# A nanobody against a fly fibronectin type-III domain

The starting design is a 126-residue nanobody (VHH) that the modelling cannot place reliably on its target, a fibronectin type-III domain-containing protein from Cyclorrhapha. All structures and binding effects described here are computed, and none has been measured.

Target: VPSQPSNFRATDIGETAVTLQWSRPTHSSENIVHYELYWNDTYANQDHHKRISNTESYTLDGLYPDTLYYIWLAARSQRGEGATTPPIPVRTKQYGKHF

Starting design: QVQLVESGGGPVEAGGSLRLSCAASGRTSNILFLAWFRQAPGKEREFLSVLMIPLNRVSIADSVKGRFTMSRDPAKITVYLQMNGLKPEDTAVYYCAALSEVRGTATLDEDSFDDWGQGTQVTVSS

This is the structural model for those sequences.
């Protein structure tokens, strides 16, 4: 199975969405078919999952504002799901005020 | 402010086992992550494992998965690193670190952690 994706990070953090970027595993000989994205909101302590096509960027939406999420990612090959990244913490923004 | 004290290091034969401890004190109620790192001579600090406190979940780095496990004492803020099948390349100073606040995001590299212990030496002889 694949090793963990490289350089997994949040690059744009909004009130209800987070843009994530990564690179494919650097030491994998296996063909990557999909990615498996996981997140947990700390308010309800519920795990969420979405299968992502073979890309290196994804915008996760439908999030609560001002909420701490833990997010992690694994690559999937025909042999199965590989190792996950360490989770990253991401706190979504509060809704802003307008003047 | 969190104080961290590592213990349990020392010399060990190749193939042997050690259990490291990290006791946290101070403002521990805000801790989000407690992690183990190591630093071999001449190398950068390497992430090994993390406990995500609100979720009560552990993540282990691939390089040591299957040999190292992380656990906690349910009665206090103490975490352990169980190290099995030790190899000479595991020789390093082992550090405990804490991350207490996140504004935006953080990665699990050494620059993201706010509080560090002084480290405990592990030496694996061949």
């Amino acid at each position: 199975v694949p090793s963990q994706p490289s350089n997994f990070r949040a690059t744009d953090i909004g009130e209800t969405a987070v843009t994530l970027q990564w690179s494919r595993p650097t030491h994998s000989s296996e063909n990557i078919v999909h990615y498996e994205l996981y997140w947990n909101d700390t308010y309800a302590n519920q795990d969420h999952h979405k299968r992502i096509s073979n890309t290196e960027s994804y915008t996760l939406d439908g999030l609560y504002p001002d909420t701490l999420y833990y997010i992690w990612l694994a690559a999937r090959s025909q042999r199965g799901e590989g190792a996950t990244t360490p989770p990253i913490p991401v706190r979504t923004k509060q809704y802003g005020k307008h003047f | 402010q969190v104080q961290l004290v590592e213990s349990g290091g020392g010399p060990v034969e190749a193939g042997g086992s050690l259990r490291l401890s990290c006791a946290a004190s101070g403002r521990t109620s805000n801790i989000l992550f407690l992690a183990w790192f190591r630093q071999a001579p001449g190398k950068e600090r390497e992430f090994l494992s993390v406990l995500m406190i609100p979720l009560n979940r552990v993540s282990i780095a691939d390089s040591v998965k299957g040999r190292f496990t992380m656990s906690r004492d349910p009665a206090k803020i103490t975490v352990y690193l169980q190290m099995n099948g030790l190899k000479p390349e595991d020789t390093a100073v082992y550090y405990c670190a804490a991350l207490s606040e996140v504004r935006g995001t953080a990665t699990l590299d050494e620059d993201s952690f706010d509080d560090w212990g002084q480290g405990t030496q592990v030496t694996v002889s061949s």

Numbering runs sequentially along each chain, without an antibody scheme. Every mutation is in the nanobody, mostly in its binding loops, CDR1 to CDR3. Each design is made from and compared with the reference, the best design so far, which is initially the starting one.

## Across the three binding loops

Design 1, Ser59→Gln + Leu108→Gln, ranks worse. It lengthens a polar side chain in CDR2 and replaces a hydrophobic one in CDR3. Its placement remains uncertain, so contacts cannot explain the decline.

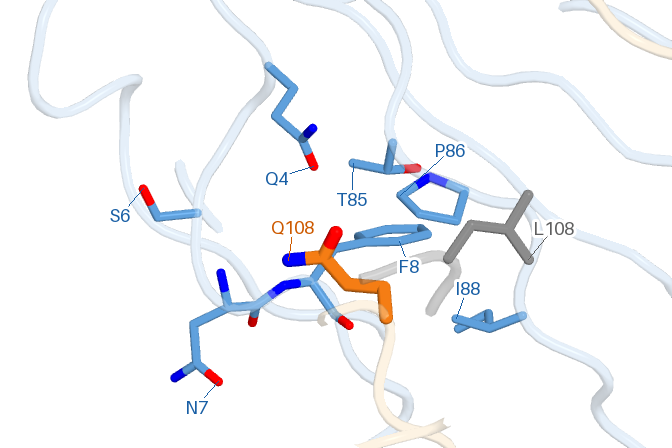
Leu108→Gln near target Thr85, Pro86 and Ile88, with the old binder laid onto the new pose, the old side chain gray, the new one orange and target residues blue. The close-ups each come from a single predicted structure, whose polar contacts are dashed; the text counts only contacts that most of the models share.

Design 2, Leu32→Val + Leu55→Met, is predicted to be tolerated, ranking about level. A defined pose does appear. In CDR1, Val32 rests against target Leu68, Tyr70 and Pro89 and forms a backbone hydrogen bond to Tyr70. In CDR2, the flexible Met55 lies against target Asn40, Tyr70 and Trp72. Nonpolar side chains suit this largely hydrophobic patch, but without a gain the pair is not kept.

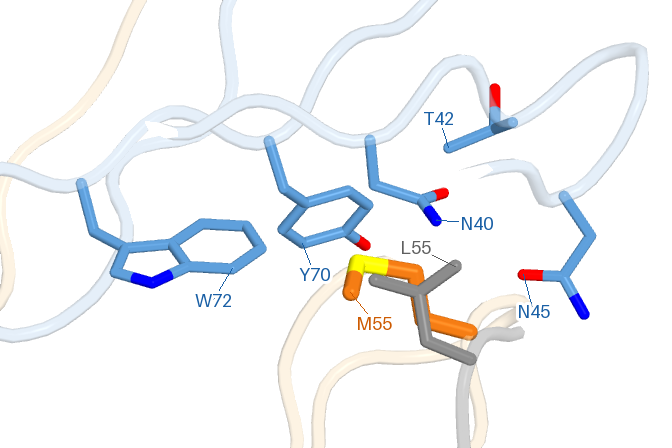
Leu55→Met beside target Asn40, Tyr70 and Trp72.

Design 3, Arg57→Ile + Thr105→Val, ranks below the reference. CDR2 loses a positive charge and CDR3 a hydroxyl group, and the added hydrophobicity yields no dependable pose.

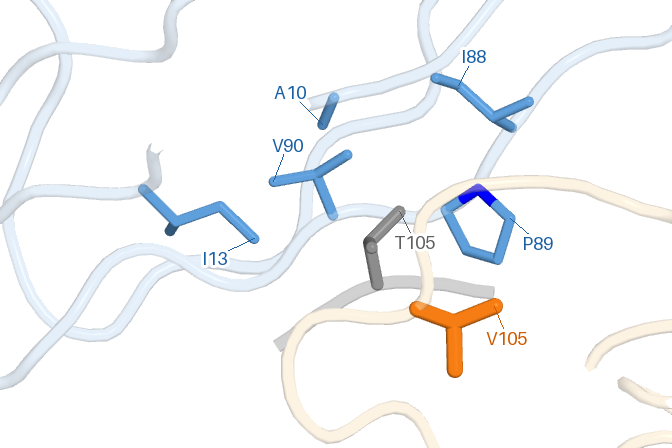
Thr105→Val near target Ala10, Ile13 and Pro89.

In design 4, Arg57→Glu + Leu108→Gln is predicted to be damaging. The CDR2 charge is reversed and the CDR3 leucine made polar, with no reliable contacts to tell their effects apart.

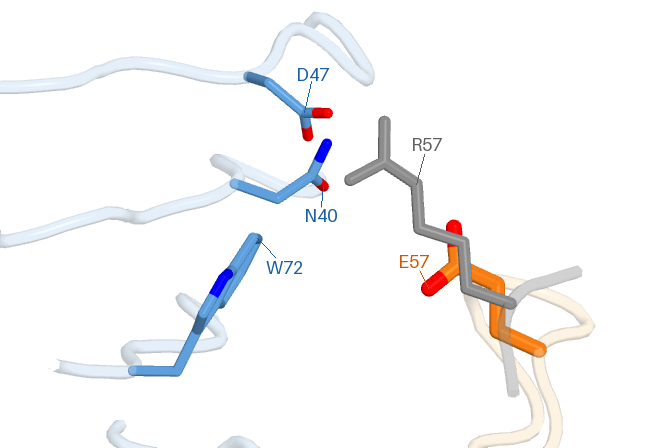
Arg57→Glu near target Asn40, Asp47 and Trp72.

Design 5, Leu55→Tyr + Leu108→Val, ranks worse. One leucine gives way to an aromatic ring in CDR2, the other to a shorter side chain in CDR3. The nanobody's position stays unresolved.

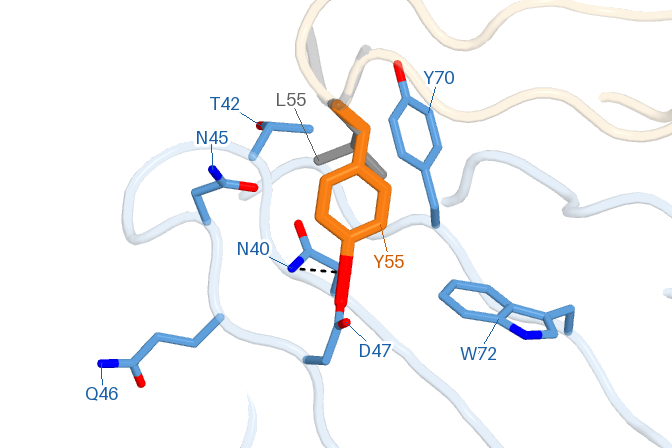
Leu55→Tyr near target Asn40, Tyr70 and Trp72.

For design 6, Ser59→Gln + Ala106→Tyr, the prediction is damaging. Small residues in CDR2 and CDR3 both grow. Crowding is conceivable, but the model is too uncertain to show it.

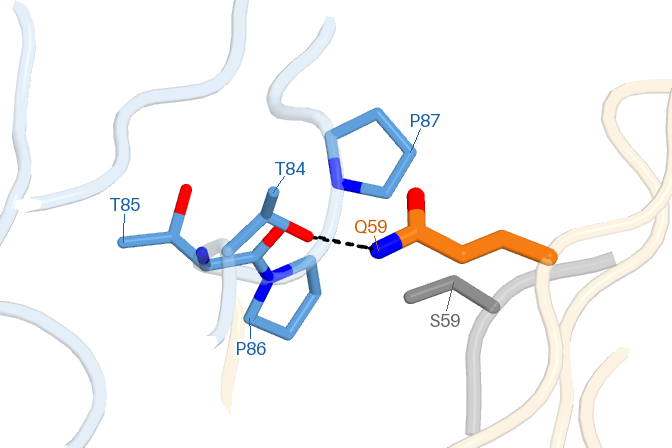
Ser59→Gln near target Thr84, Thr85, Pro86 and Pro87.

Design 7, Met52→Ile + Ser59→Arg, ranks worse. It brings a β-branched side chain and a long, charged one into CDR2, again without settling on the target. All three designs that enlarge Ser59 have lost ground, although each carries a second mutation.

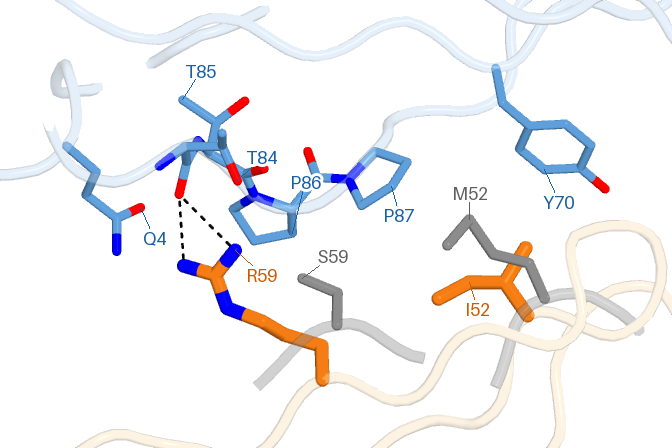
Met52→Ile + Ser59→Arg near target Tyr70, Pro86 and Pro87.

## CDR3 and the target's strands

Design 8, Gly104→Val + Ala106→Gly, ranks better and becomes the reference. The nanobody now has a defined pose. Val104 grazes target Pro89, while Gly106 makes backbone-to-backbone hydrogen bonds with target Ala10 and Pro89, both in strands. Having no side chain, glycine plausibly lets CDR3 approach closely enough to pair with them, though valine may share the credit.

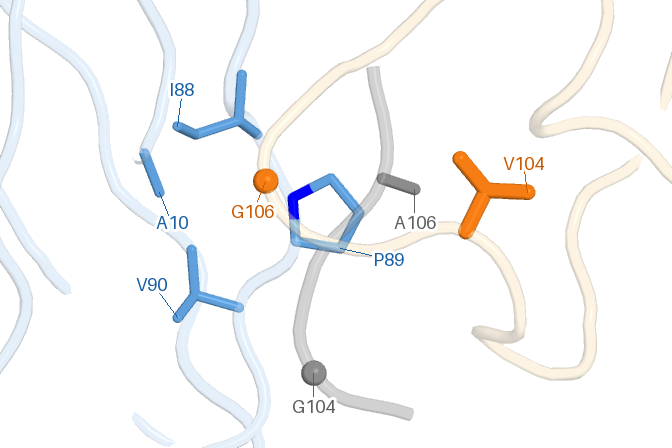
Gly104→Val + Ala106→Gly near target Ala10, Ile88, Pro89 and Val90, with the old binder laid onto the new pose.

Design 9, Val102→Leu + Leu108→Tyr, is predicted to be severely damaging. In the reference, Val102 sits against target Leu68 and Pro89, and Leu108 also covers Pro89. With both enlarged, the defined pose disappears, suggesting limited room around this proline. Leucine at 108 has now been exchanged for glutamine, valine and tyrosine without benefit, though never alone.

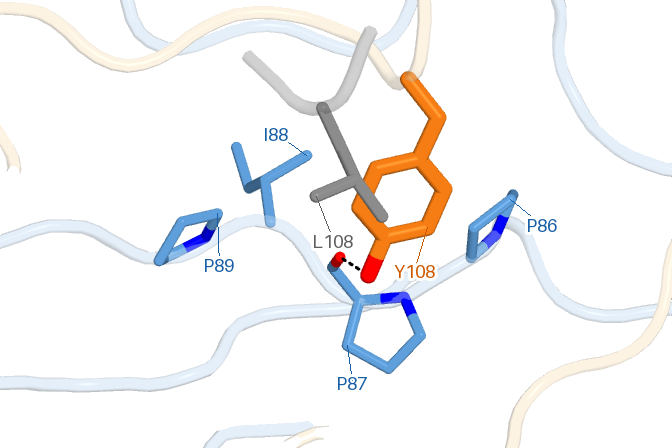
Leu108→Tyr near target Pro86, Pro87, Ile88 and Pro89.

## The aromatic patch and its surroundings

Design 10, Met52→Leu + Ser112→Asn, ranks far better, and both mutations are carried forward. Met52 touched target Tyr70, Trp72 and Pro87, whereas Leu52 keeps only Tyr70 and Pro87. Elsewhere, binder Phe33 gains contact with target Pro89 and the backbone of binder Ile60 hydrogen-bonds to target Gln4, while binder Arg57 loses a salt bridge to target Asp47.

The more compact leucine may let the nanobody seat itself differently. Position 112 in CDR3 makes no lasting target contact as either residue, but an indirect contribution cannot be excluded.

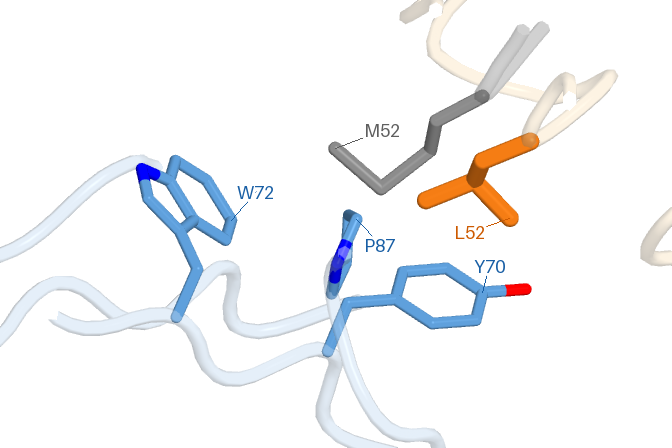
Met52→Leu beside target Tyr70, Trp72 and Pro87.

In design 11, Asn30→Gly + Val102→Arg is predicted to be advantageous, giving a new reference. Neither position, in CDR1 and CDR3 respectively, touches the target consistently before or after, since Val102 had already lost its earlier contacts. The interface therefore does not explain the gain, which might reflect loop shape or a more polar exposed surface.

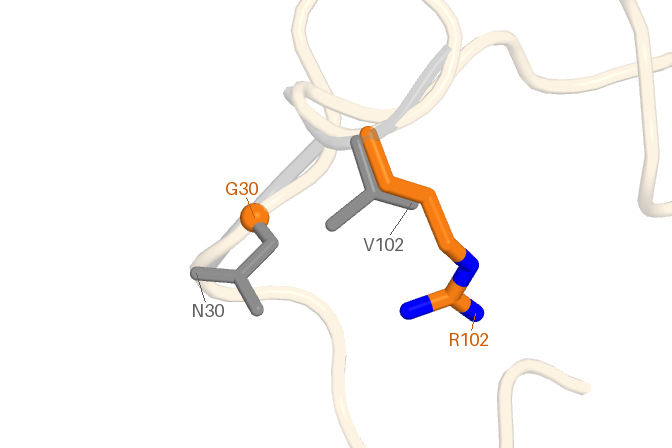
Asn30→Gly + Val102→Arg, with no target residue near enough to draw.

Design 12, Pro54→Ser + Val58→Ile, leaves the ranking essentially unchanged and is not adopted. The proline ring lay against target Tyr70, which serine only brushes. Position 58, also in CDR2, stays out of regular contact. The proline's packing appears dispensable.

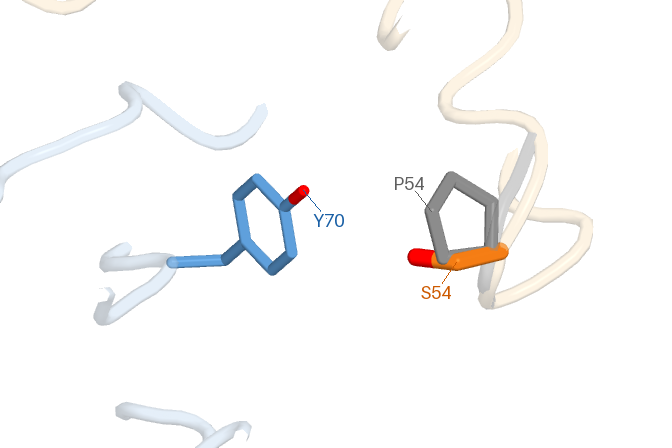
Pro54→Ser beside target Tyr70.

Design 13, Leu52→Val + Thr105→Trp, ranks far worse. Val52 still meets target Tyr70 and Pro87. Thr105 lightly touched target Ile13 and Pro89, yet the much larger tryptophan only skims Pro89. Binder Leu108 loses its contact with that proline, while binder Glu101 gains a salt bridge to target Arg91. Tryptophan may displace CDR3, or valine may fill its site less well, and the new ion pair evidently does not compensate.

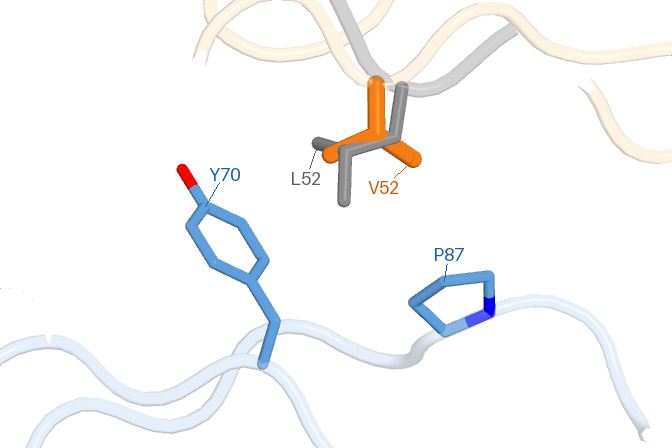
Leu52→Val beside target Tyr70 and Pro87.

Design 14, Leu52→Asp + Gly106→Glu, is predicted to be highly damaging. No dependable pose survives. Aspartate puts a charge where leucine met target Tyr70 and Pro87, and glutamate adds bulk and charge where glycine paired with the backbone of target Ala10 and Pro89. Burying an unpartnered carboxylate is costly, so either mutation could be responsible.

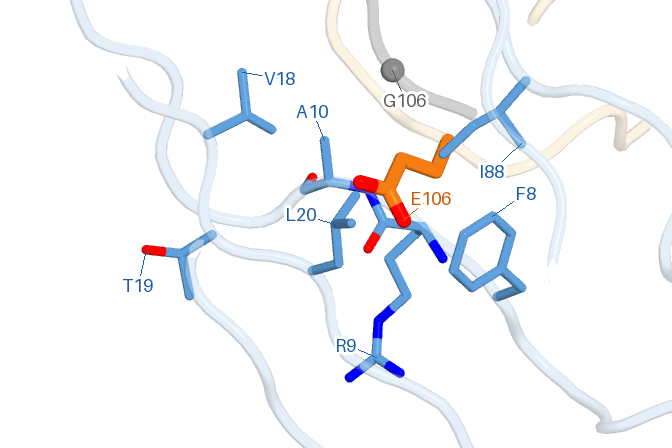
Gly106→Glu near target Phe8, Arg9, Ala10 and Ile88, with the variant laid onto the earlier design's pose.

## The margins of CDR2 and CDR3

Design 15, Ile53→Leu + Pro54→Ser + Arg103→Gly + Thr107→Ser, ranks better and takes over as the reference. Positions 53 and 103 have no persistent target contact in either form. Ser54 touches target Tyr70 more lightly than proline did, and binder Leu55 loses contact with that ring. Thr107 lay against target Arg9, whereas Ser107 brushes Arg9, Ile88 and Pro89.

Binder Glu101 gains a salt bridge to target Arg91. Removing Arg103 could ease charge repulsion there or free the loop, but none of the four mutations is isolated. The same bridge appeared in design 13, so it does not guarantee a gain.

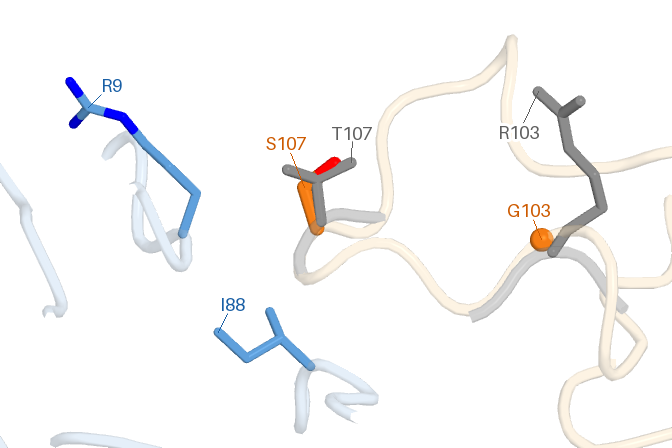
Arg103→Gly + Thr107→Ser, with target Arg9 and Ile88.

Design 16, Ser54→Ala + Val58→Ile + Arg102→Glu + Thr105→Ser, is predicted to be tolerated, with no net gain, and the reference stands. Ala54 gives up serine's faint contact with target Tyr70, and positions 58 and 102 remain uninvolved. Ser105 brushes target Ile13 and Pro89 as threonine did, while binder Val104 loses contact with target Arg91. Even a charge reversal at 102 is accommodated, consistent with an exposed position.

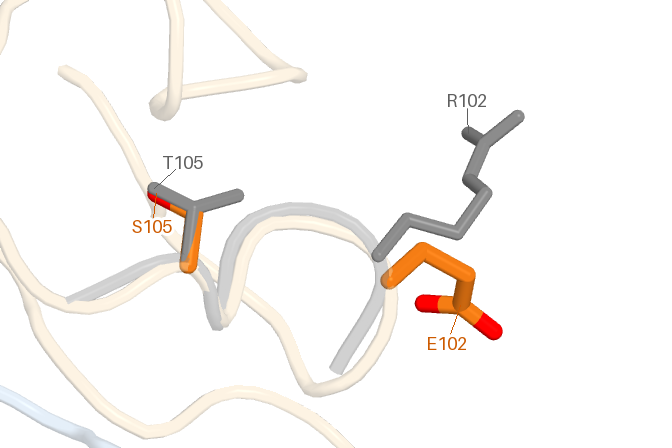
Arg102→Glu + Thr105→Ser, with no target residue near enough to draw.

Design 17, Ser54→Ala + Val58→Ile, ranks about the same as the reference and does not replace it. Here Ala54 keeps a light touch on target Tyr70, and Ile58 again finds no regular partner. Comparison with design 16 suggests that its two CDR3 mutations together also matter little.

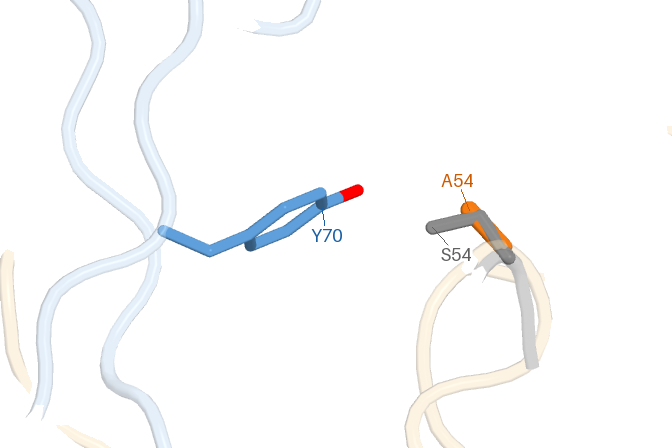
Ser54→Ala beside target Tyr70.

## The assembled interface

Design 15 is the best overall. It combines the mutations of designs 8, 10, 11 and 15, ranks far better than the start, and has a confidently predicted interface.

Final design: QVQLVESGGGPVEAGGSLRLSCAASGRTSGILFLAWFRQAPGKEREFLSVLLLSLNRVSIADSVKGRFTMSRDPAKITVYLQMNGLKPEDTAVYYCAALSERGVTGSLDEDNFDDWGQGTQVTVSS

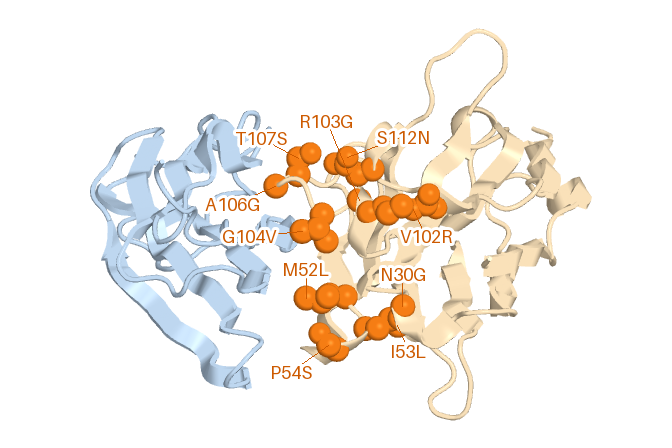
The final complex, with the target pale blue, the binder pale orange and side chains that differ from the start as orange spheres.

The predictions favor nonpolar cover for the target's prolines and aromatic rings. Binder Phe33 and Leu52 meet target Tyr70 and Pro87, with Phe33 also reaching Pro89. Binder Leu55 lies against target Asn40 and Trp72, and binder Arg57 against Trp72 and Pro87. Target Pro86 is surrounded by the binder's framework Phe47, along with Val50, Ser59 and Leu108.

In CDR3, the favored arrangement has Gly106 pairing with the backbone of target Ala10 and Pro89. It is flanked by moderately sized hydrophobic residues, Val104 against target Leu68, Pro89, Val90 and Arg91, and Leu108 against Pro86 and Pro89. Polar contacts complete the interface: binder Glu101 pairs with target Arg91, and framework Ile60 (through its backbone) and Asp62 hydrogen-bond to target Gln4.

Although mutations were always tested in combination, the predictions favor keeping leucine at binder positions 52 and 108, arginine at 57, glycine at 106 and small residues at 59 and 105. Positions 54, 58 and 102 appear more permissive in the final pose. They argue against charge or β-branching at 52, and against bulky side chains where CDR3 runs close to the target's strands.